The starting design was a 126-residue nanobody set against the FKBP-type prolyl isomerase domain of FkpA from Buchnera aphidicola subsp. Schizaphis graminum. Every structure and outcome here was computed, with binding predicted from modelled interfaces and never measured.

Target sequence: NAEITVHYKGSLINGTEFDSSYKRGKPITLMLKDVILGWQEGLKYIKKGGKIKLIIPPNLGYGSNRINEIPANSILIFDIELLDIKNI

Starting binder: DVQLVESGGGLVQAGGSLRVSCAASGRTSSIKAMGWFRQAPGKEREFVAAIIWSSGDTYYADSVKGRFTISRDSAKNTVYLQMNSLKPEDTAVYYCAARTLLIAFIGDRESRYQYWGQGTQVTVSS

Co-folded model of the target and the binder:
């Protein structure tokens, strides 16, 4: 049961950015269990202070769901900076 | 299967304060974030504030930052919006909204929210 604090940028494979914590001006704090599966798997490979680029297939992302500008069955590209992690 | 009921709206003088509440019932364990939107007469509904349910992390529209505070009481499945230093421009119907899916998007778009309350009127007199 981990709580993570991250900066991130999310984009589609065509380069379209659909979200950025940097544009909002502050990081986000989330429970790891509440994020998409691709984040849950990928963040195992870094520690506090680390950075990672994740290329997430649809089955580990949002699947067949269309979510605004994110089409169904999208590959997601996330650049993630792990600022903090706490086991709860 | 999630129901949201707002309360606490009313008339207040400019410079004053008001707190609105939103109680969630039903399948509340599915809620990942809650937020407030508002709609003034003749305007589009706009984002006000959001809170991530599990972490308590908060987000605000620029127009309310520093004046409004969103908070939650997890035991009561209730979200609050404390509105200070109110201006006539804050006059609107305030809507509570809930999301059951935390996606990469912060909840500043109404399309990200699956459940909505009926709204509570806040009127700020000059």
């Amino acid at each position: 049961n981990a709580e993570i604090t991250v900066h991130y940028k999310g984009s589609l494979i065509n380069g379209t950015e659909f979200d950025s914590s940097y544009k909002r001006g502050k990081p986000i704090t989330l429970m790891l269990k509440d994020v998409i599966l691709g984040w849950q798997e990928g963040l195992k490979y870094i520690k506090k202070g680390g950075k990672i680029k994740l290329i997430i297939p649809p089955n580990l992302g949002y699947g067949s769901n269309r979510i605004n500008e994110i089409p169904a069955n999208s590959i997601l590209i996330f650049d993630i900076e792990l600022l903090d992690i706490k086991n709860i | 299967d999630v129901q949201l009921v707002e309360s606490g709206g009313g008339l207040v003088q400019a410079g004053g304060s008001l707190r609105v509440s939103c109680a969630a019932s039903g399948r509340t364990s599915s809620i990942k974030a809650m937020g407030w939107f508002r709609q003034a007469p003749g305007k589009e509904r706009e984002f006000v504030a959001a809170i991530i349910w599990s972490s308590g992390d908060t987000y605000y529209a620029d127009s309310v930052k520093g004046r409004f505070t969103i908070s939650r009481d997890s035991a009561k499945n209730t979200v609050y919006l404390q509105m200070n230093s109110l201006k006539p421009e804050d006059t609107a119907v305030y809507y509570c909204a809930a999301r059951t899916l935390l996606i990469a998007f912060i909840g500043d778009r109404e399309s990200r929210y699956q459940y909505w309350g009926q709204g509570t009127q806040v009127t700020v007199s000059s």

Numbering runs sequentially along each chain, with no antibody scheme. The binder's CDR2 lay along the target's K26 to M31 stretch, while K32 of CDR1 formed a salt bridge with target D34. CDR3 placed I103, A104, F105 and I106 against a largely aromatic and aliphatic surface that included target Y8, F18, I28, Y62 and I70. Further along, binder R109 and R112 paired with target E69. Each round made one edit to the parent, the best design up to that point.

With I to E at position 106, in CDR3, the binder was predicted to hold the target less avidly. The isoleucine had rested against target R24 and I28. A glutamate might have paired with that arginine, but it gave no reliable pose, so any explanation is tentative. A carboxylate may have been unwelcome near target I28 and the acidic D19. The starting design remained the parent.

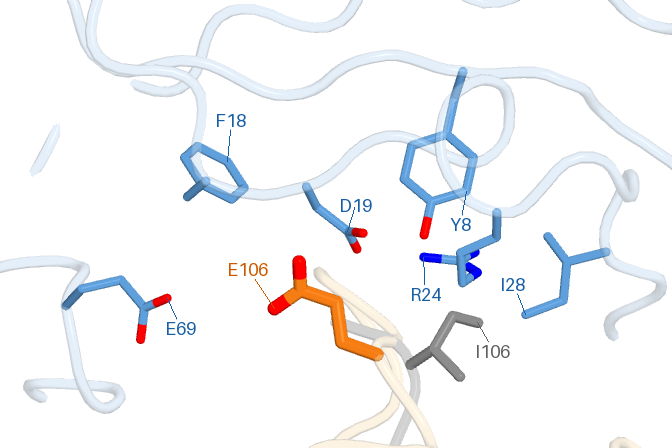
I to E at position 106 near target D19, R24 and I28, with the old side chain gray, the new one orange and target residues blue. Dashes in these pictures mark polar contacts in a single prediction; the text goes by what most predictions agree on, which may be fewer bonds.

For A to P at position 104, also in CDR3, the modelled interface came out better than the parent's. Alanine had touched target F18 and D19 and made a backbone hydrogen bond to Y8. Proline gave up that bond but kept the packing and extended it to target Y62, I67 and I70. Next door, binder I103 picked up target Y8 and L30, though binder I106 left target I28. The ring probably filled this hydrophobic hollow better and may have stiffened the loop. P104 was carried forward.

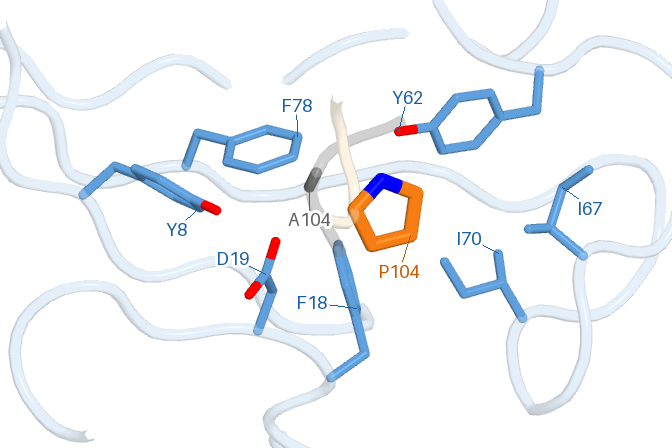
A to P at position 104, among target Y8, F18, D19, Y62, I67 and I70.

When the binder carried S to Y at position 55, its predicted affinity fell sharply. This CDR2 serine had sat against target T29 and hydrogen-bonded to its backbone. The tyrosine variant could not be placed with confidence. A hydroxyl so close to the target's main chain plausibly left no room for a ring, and the serine stayed.

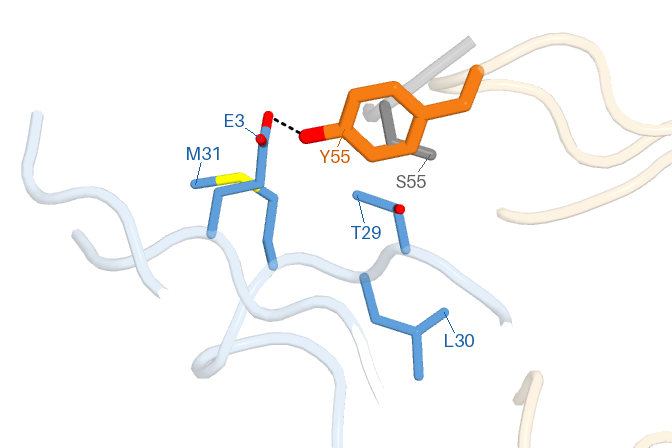
S to Y at position 55, beside target T29, L30 and M31.

Once L to F at position 101 was introduced, the computed interaction weakened. The CDR3 leucine had only grazed target I67, whereas phenylalanine packed against both I67 and Y62. Elsewhere, though, binder D57 lost its salt bridge to target K26, binder S55 its packing on target T29, and binder R112 a hydrogen bond to target N68. The larger ring may have nudged the whole binder out of place. The edit was dropped.

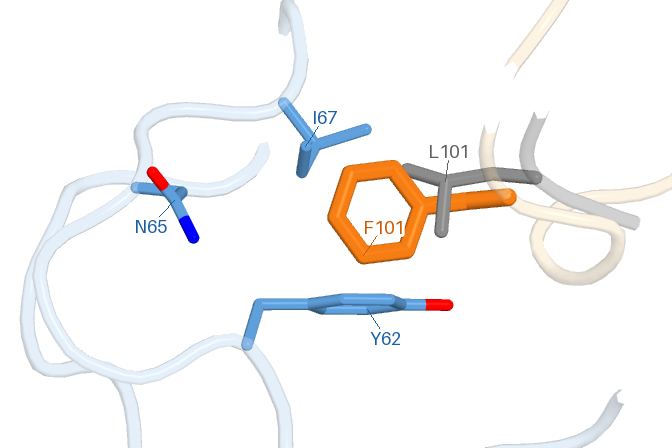
L to F at position 101, with target Y62, N65 and I67.

With S to D at position 54, in CDR2, the binder was expected to bind about as before. Serine had packed on target M31 and hydrogen-bonded to D34. Aspartate kept the packing and formed a salt bridge with target K33, but it also set a negative charge beside target D34 in place of the hydrogen bond. Attraction and repulsion may have roughly cancelled, and the parent was unchanged.

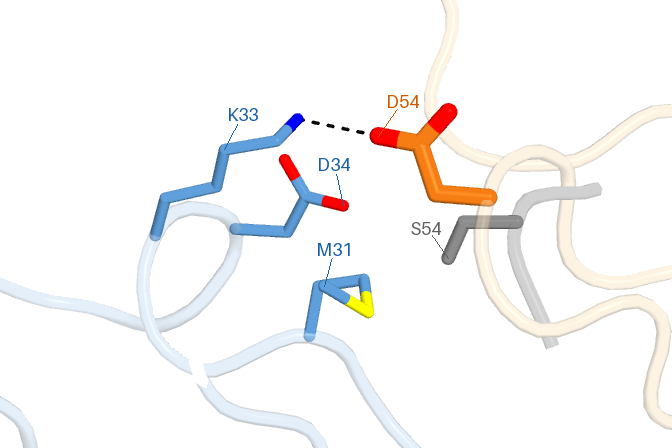
S to D at position 54, facing target M31, K33 and D34.

The interface with D to T at position 57 was predicted to be far worse than the parent's. This CDR2 aspartate had formed a salt bridge with target K26 while both packing on T29 and hydrogen-bonding to its backbone. Threonine yielded no trustworthy pose. Being neutral and branched, it presumably could not reproduce that set of interactions, and the aspartate was retained.

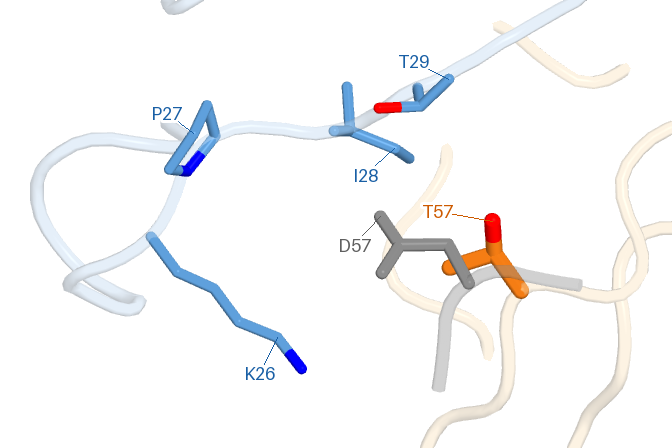
D to T at position 57, along target K26, P27, I28 and T29.

When the binder carried L to R at position 102, its predicted affinity rose. The CDR3 leucine had simply leaned on target L30. Arginine lay along target D34, V35 and I36 and hydrogen-bonded to the backbone of K33 and V35, while its own backbone bonded to target Y62. The pose shifted too. Binder I103 left target Y8, W39 and Y62 to make main-chain hydrogen bonds with D34 and I36, and binder R99 gained a hydrogen bond to target Y62. Arginine offers a long aliphatic stem and a tip suited to backbone carbonyls, although the gain probably reflected the reseated loop as well. This became the parent.

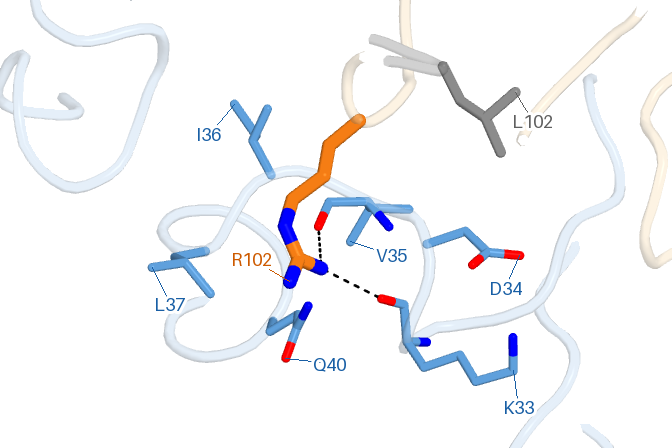
L to R at position 102, with the old binder laid onto the new pose, near target K33, D34, V35 and I36.

Once S to N at position 54 was introduced, the modelled interaction strengthened. Like serine, asparagine packed on target M31 and hydrogen-bonded to D34, and the neighbouring binder S55 now also touched target L30. The contacts changed too little to explain much. The amide may have given a better fit without the repulsion that aspartate had brought, though aspartate was tried on an earlier parent. N54 was kept.

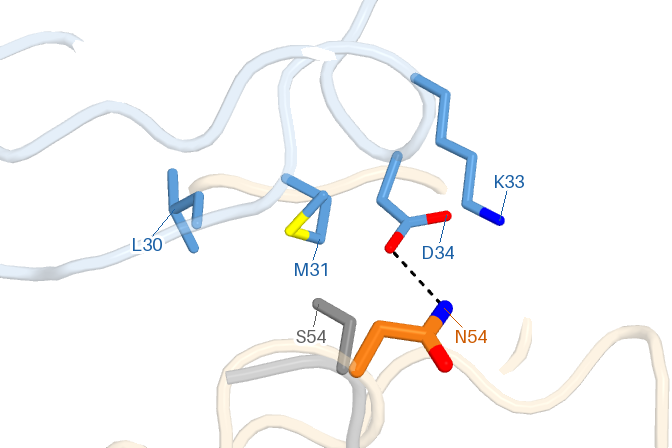
S to N at position 54, with target L30, M31, K33 and D34.

With S to H at position 55, the binder was predicted to bind much less avidly. Histidine reached target E3, hydrogen-bonding and packing there, and still touched T29. However, it lost serine's bond to the T29 backbone and its contact with L30. Binder N54 also came off target M31, and binder D57 stopped packing on target T29. As with tyrosine, a ring seemed too large for this spot, and the edit was discarded.

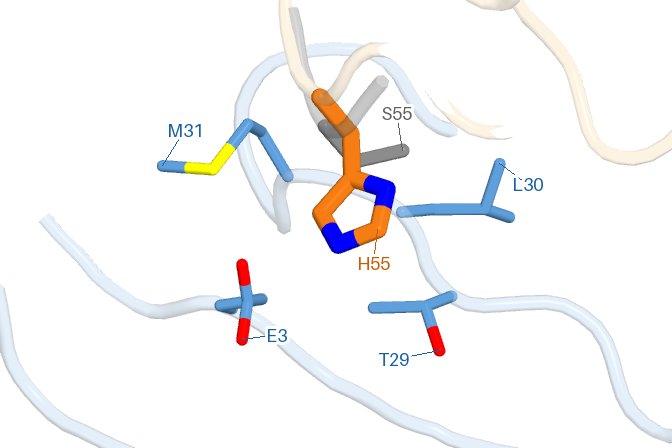
S to H at position 55, near target E3, T29 and L30.

For I to S at position 52, in CDR2, the computed interface was poorer than the parent's. Isoleucine had packed against target L30, whereas serine hardly reached T29 or L30. Some contacts appeared in CDR3, including a salt bridge from binder R112 to target D19, but they apparently did not make up for uncovering a hydrophobic side chain. The isoleucine stayed.

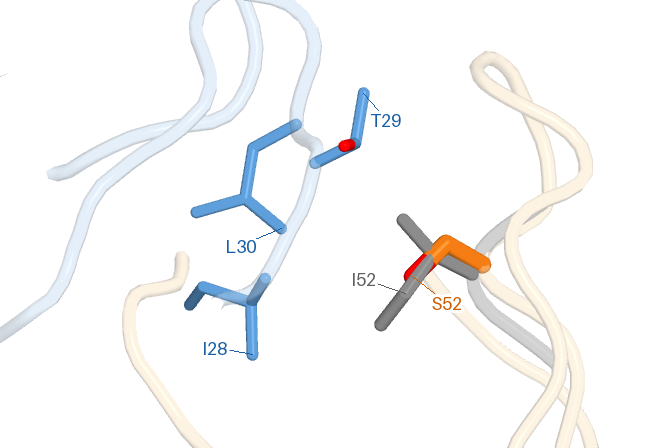
I to S at position 52, opposite target I28, T29 and L30.

When the binder carried D to E at position 57, its expected affinity fell. The charge was the same, yet glutamate only skimmed target K26, P27 and T29, making neither the salt bridge nor the hydrogen bond to the target backbone. One extra methylene probably put the carboxylate out of register with both partners. The parent kept its aspartate.

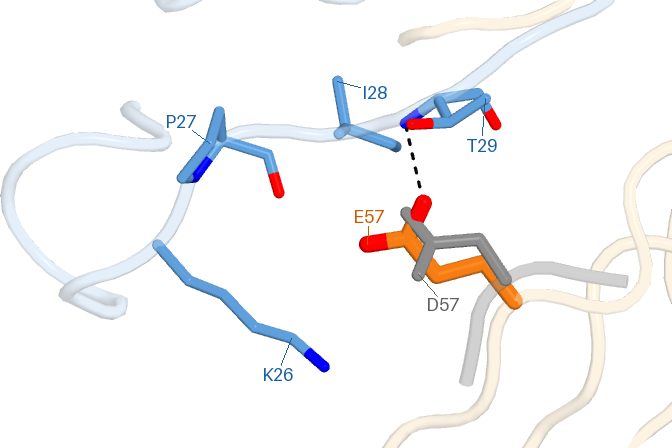
D to E at position 57, beside target K26, P27 and T29.

Once Y to F at position 59 was introduced, the predicted interaction grew stronger. Both rings packed on target K26 and I28 from CDR2, and the tyrosine hydroxyl had made no hydrogen bond to the target. With it gone, binder I52 gained contact with target I28 and binder R112 formed a salt bridge with target D19. Removing an unpaired polar group may have let this hydrophobic patch close more snugly. F59 passed into the parent.

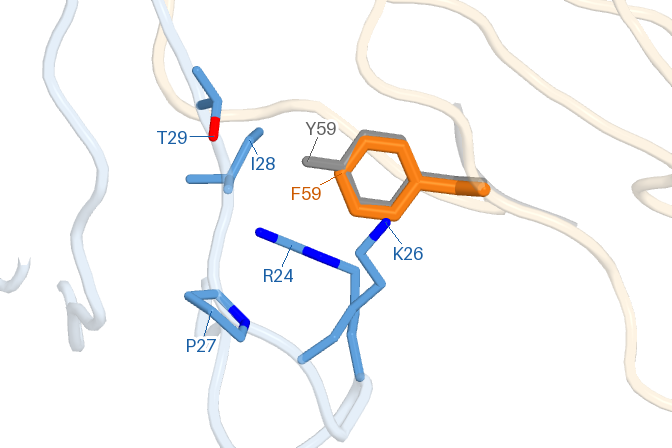
Y to F at position 59, against target K26 and I28.

With I to G at position 106, the binder was predicted to bind much as before. In this parent the isoleucine again touched target I28 and made a backbone hydrogen bond to R24. Glycine bonded through its backbone to target D19 instead, while binder F105 lost its own bond to D19 and its packing on target F18 and I67. The contacts do not explain why those losses cost so little. The edit was not adopted.

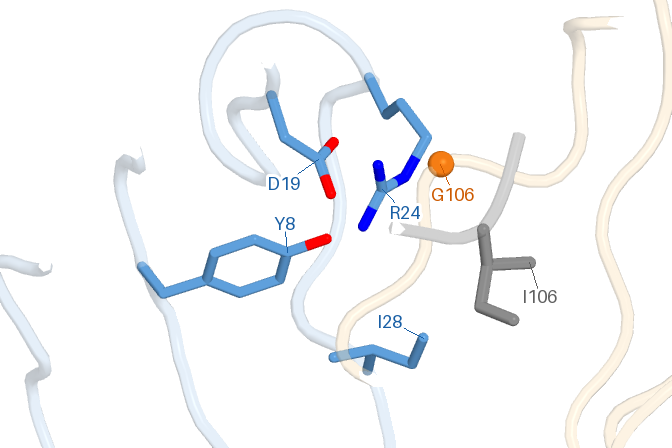
I to G at position 106, with target D19, R24 and I28.

The modelled interface for I to V at position 106 was about equal to the parent's. Valine lost isoleucine's contact with target I28 and only brushed R24, while binder I103 gained target V35. Taken with glycine, this suggested that the side chain contributed little, and that glutamate had suffered from what it added more than from what it removed. The parent stood.

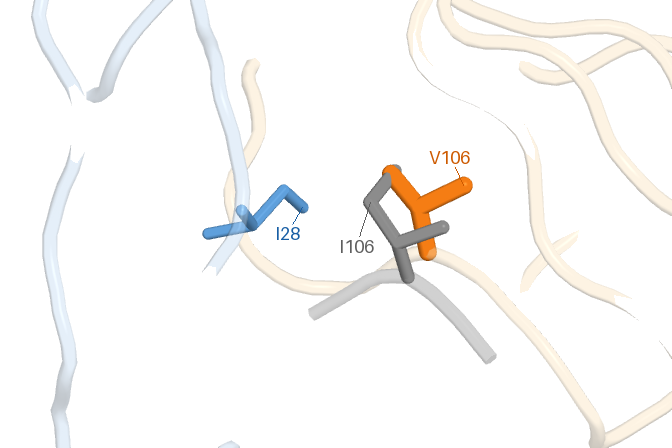
I to V at position 106, near target I28.

When the binder carried I to W at position 103, in CDR3, its computed affinity dropped. Tryptophan kept isoleucine's packing on target L30 and its main-chain bonds to D34 and I36, and added packing on I28, D34 and V35. But binder K32 lost its salt bridge to target D34, and binder R99 its hydrogen bond to target Y62. The bulky indole probably gained surface at the expense of nearby polar pairs, and it was not kept.

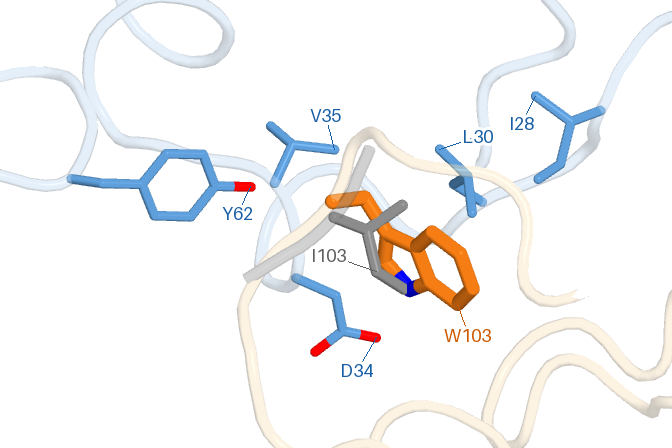
I to W at position 103, among target I28, L30, D34, V35 and Y62.

Once I to N at position 103 was introduced, the predicted interaction persisted essentially unaltered. Asparagine preserved the same main-chain bonds and the contact with target L30, and also touched V35. Binder P104 traded its backbone bond to target Y62 for one to Y8, while binder R99 and F105 lost their bonds to target Y62 and D19, respectively. Position 103 appeared to work chiefly through its backbone, provided the side chain was modest in size. The parent retained isoleucine.

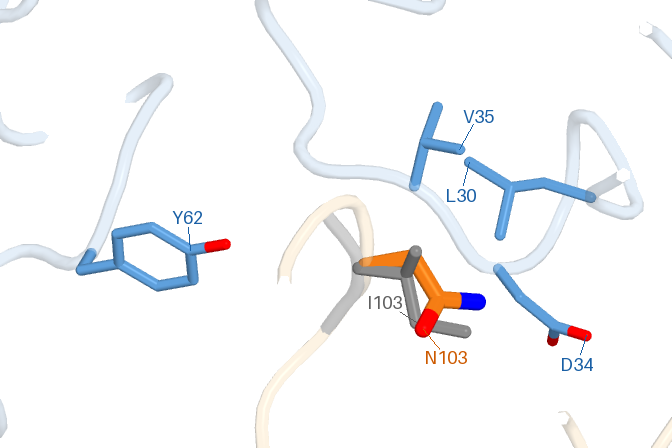
I to N at position 103, with target L30, D34, V35 and Y62.

With D to Y at position 57, the binder was expected to bind less avidly. Tyrosine spread across target K26 to T29 and hydrogen-bonded to the P27 backbone, but it gave up aspartate's salt bridge with K26 and its bond to the T29 backbone. Binder F59 also shifted from target K26 to R24. Broader packing seemed a poor substitute for a well-placed carboxylate, and the edit was set aside.

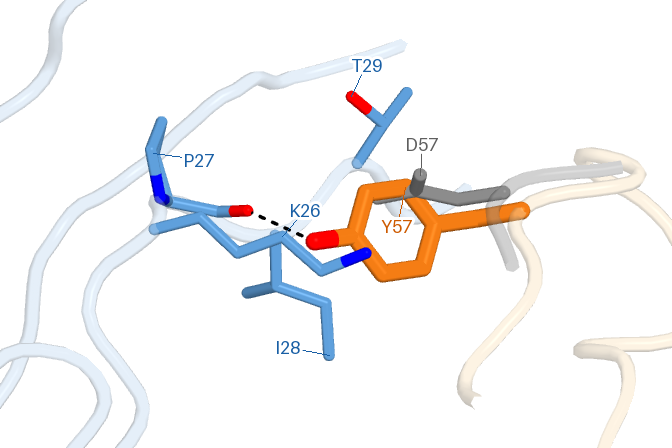
D to Y at position 57, across target K26, P27, I28 and T29.

The best design overall combined S to N at position 54, Y to F at position 59, L to R at position 102 and A to P at position 104. It was predicted to bind far better than the starting design, with a confidently modelled interface.

Final binder: DVQLVESGGGLVQAGGSLRVSCAASGRTSSIKAMGWFRQAPGKEREFVAAIIWNSGDTFYADSVKGRFTISRDSAKNTVYLQMNSLKPEDTAVYYCAARTLRIPFIGDRESRYQYWGQGTQVTVSS

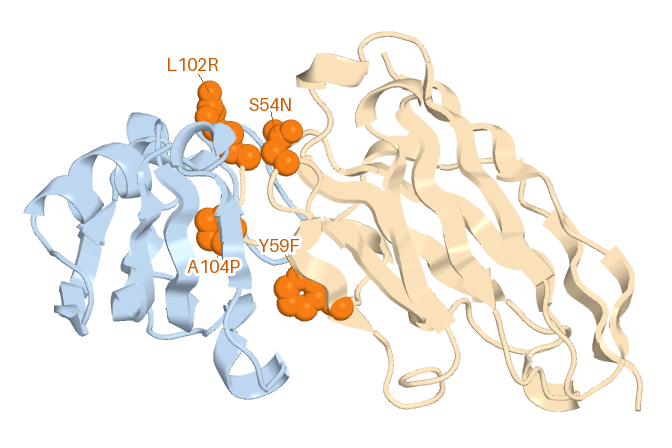
The whole final complex, with the target pale blue, the binder pale orange and the side chains that differ from the start as orange spheres.

Along the target's K26 to M31 stretch, the predictions favored a precise fit from CDR2. That meant a small serine at binder position 55 and an aspartate at 57, both bonding to the target's T29 backbone, with the aspartate also reaching target K26. Hydrophobic side chains at 52 and 59 covered target I28 and L30, and a neutral amide at 54 suited target D34.

In CDR3, the predictions favored arginine at 102 against the target's K33 to I36 backbone, and proline at 104, which finally nestled against target Y8, W39 and F78. Position 103 accepted a medium-sized side chain, polar or not, and 106 tolerated smaller neutral residues. Binder F105 on target F18, I67 and I70, and the salt bridges from binder K32, R109 and R112 to target D34, E69 and D19, also formed part of the interface, though none of these residues was edited.

The predictions argued against rings at 55, threonine, glutamate or tyrosine at 57, a small polar residue at 52, an acid at 106, and aromatic bulk at 101 or 103. Larger side chains repeatedly touched more of this target yet were predicted to bind worse when existing hydrogen bonds and salt bridges were lost.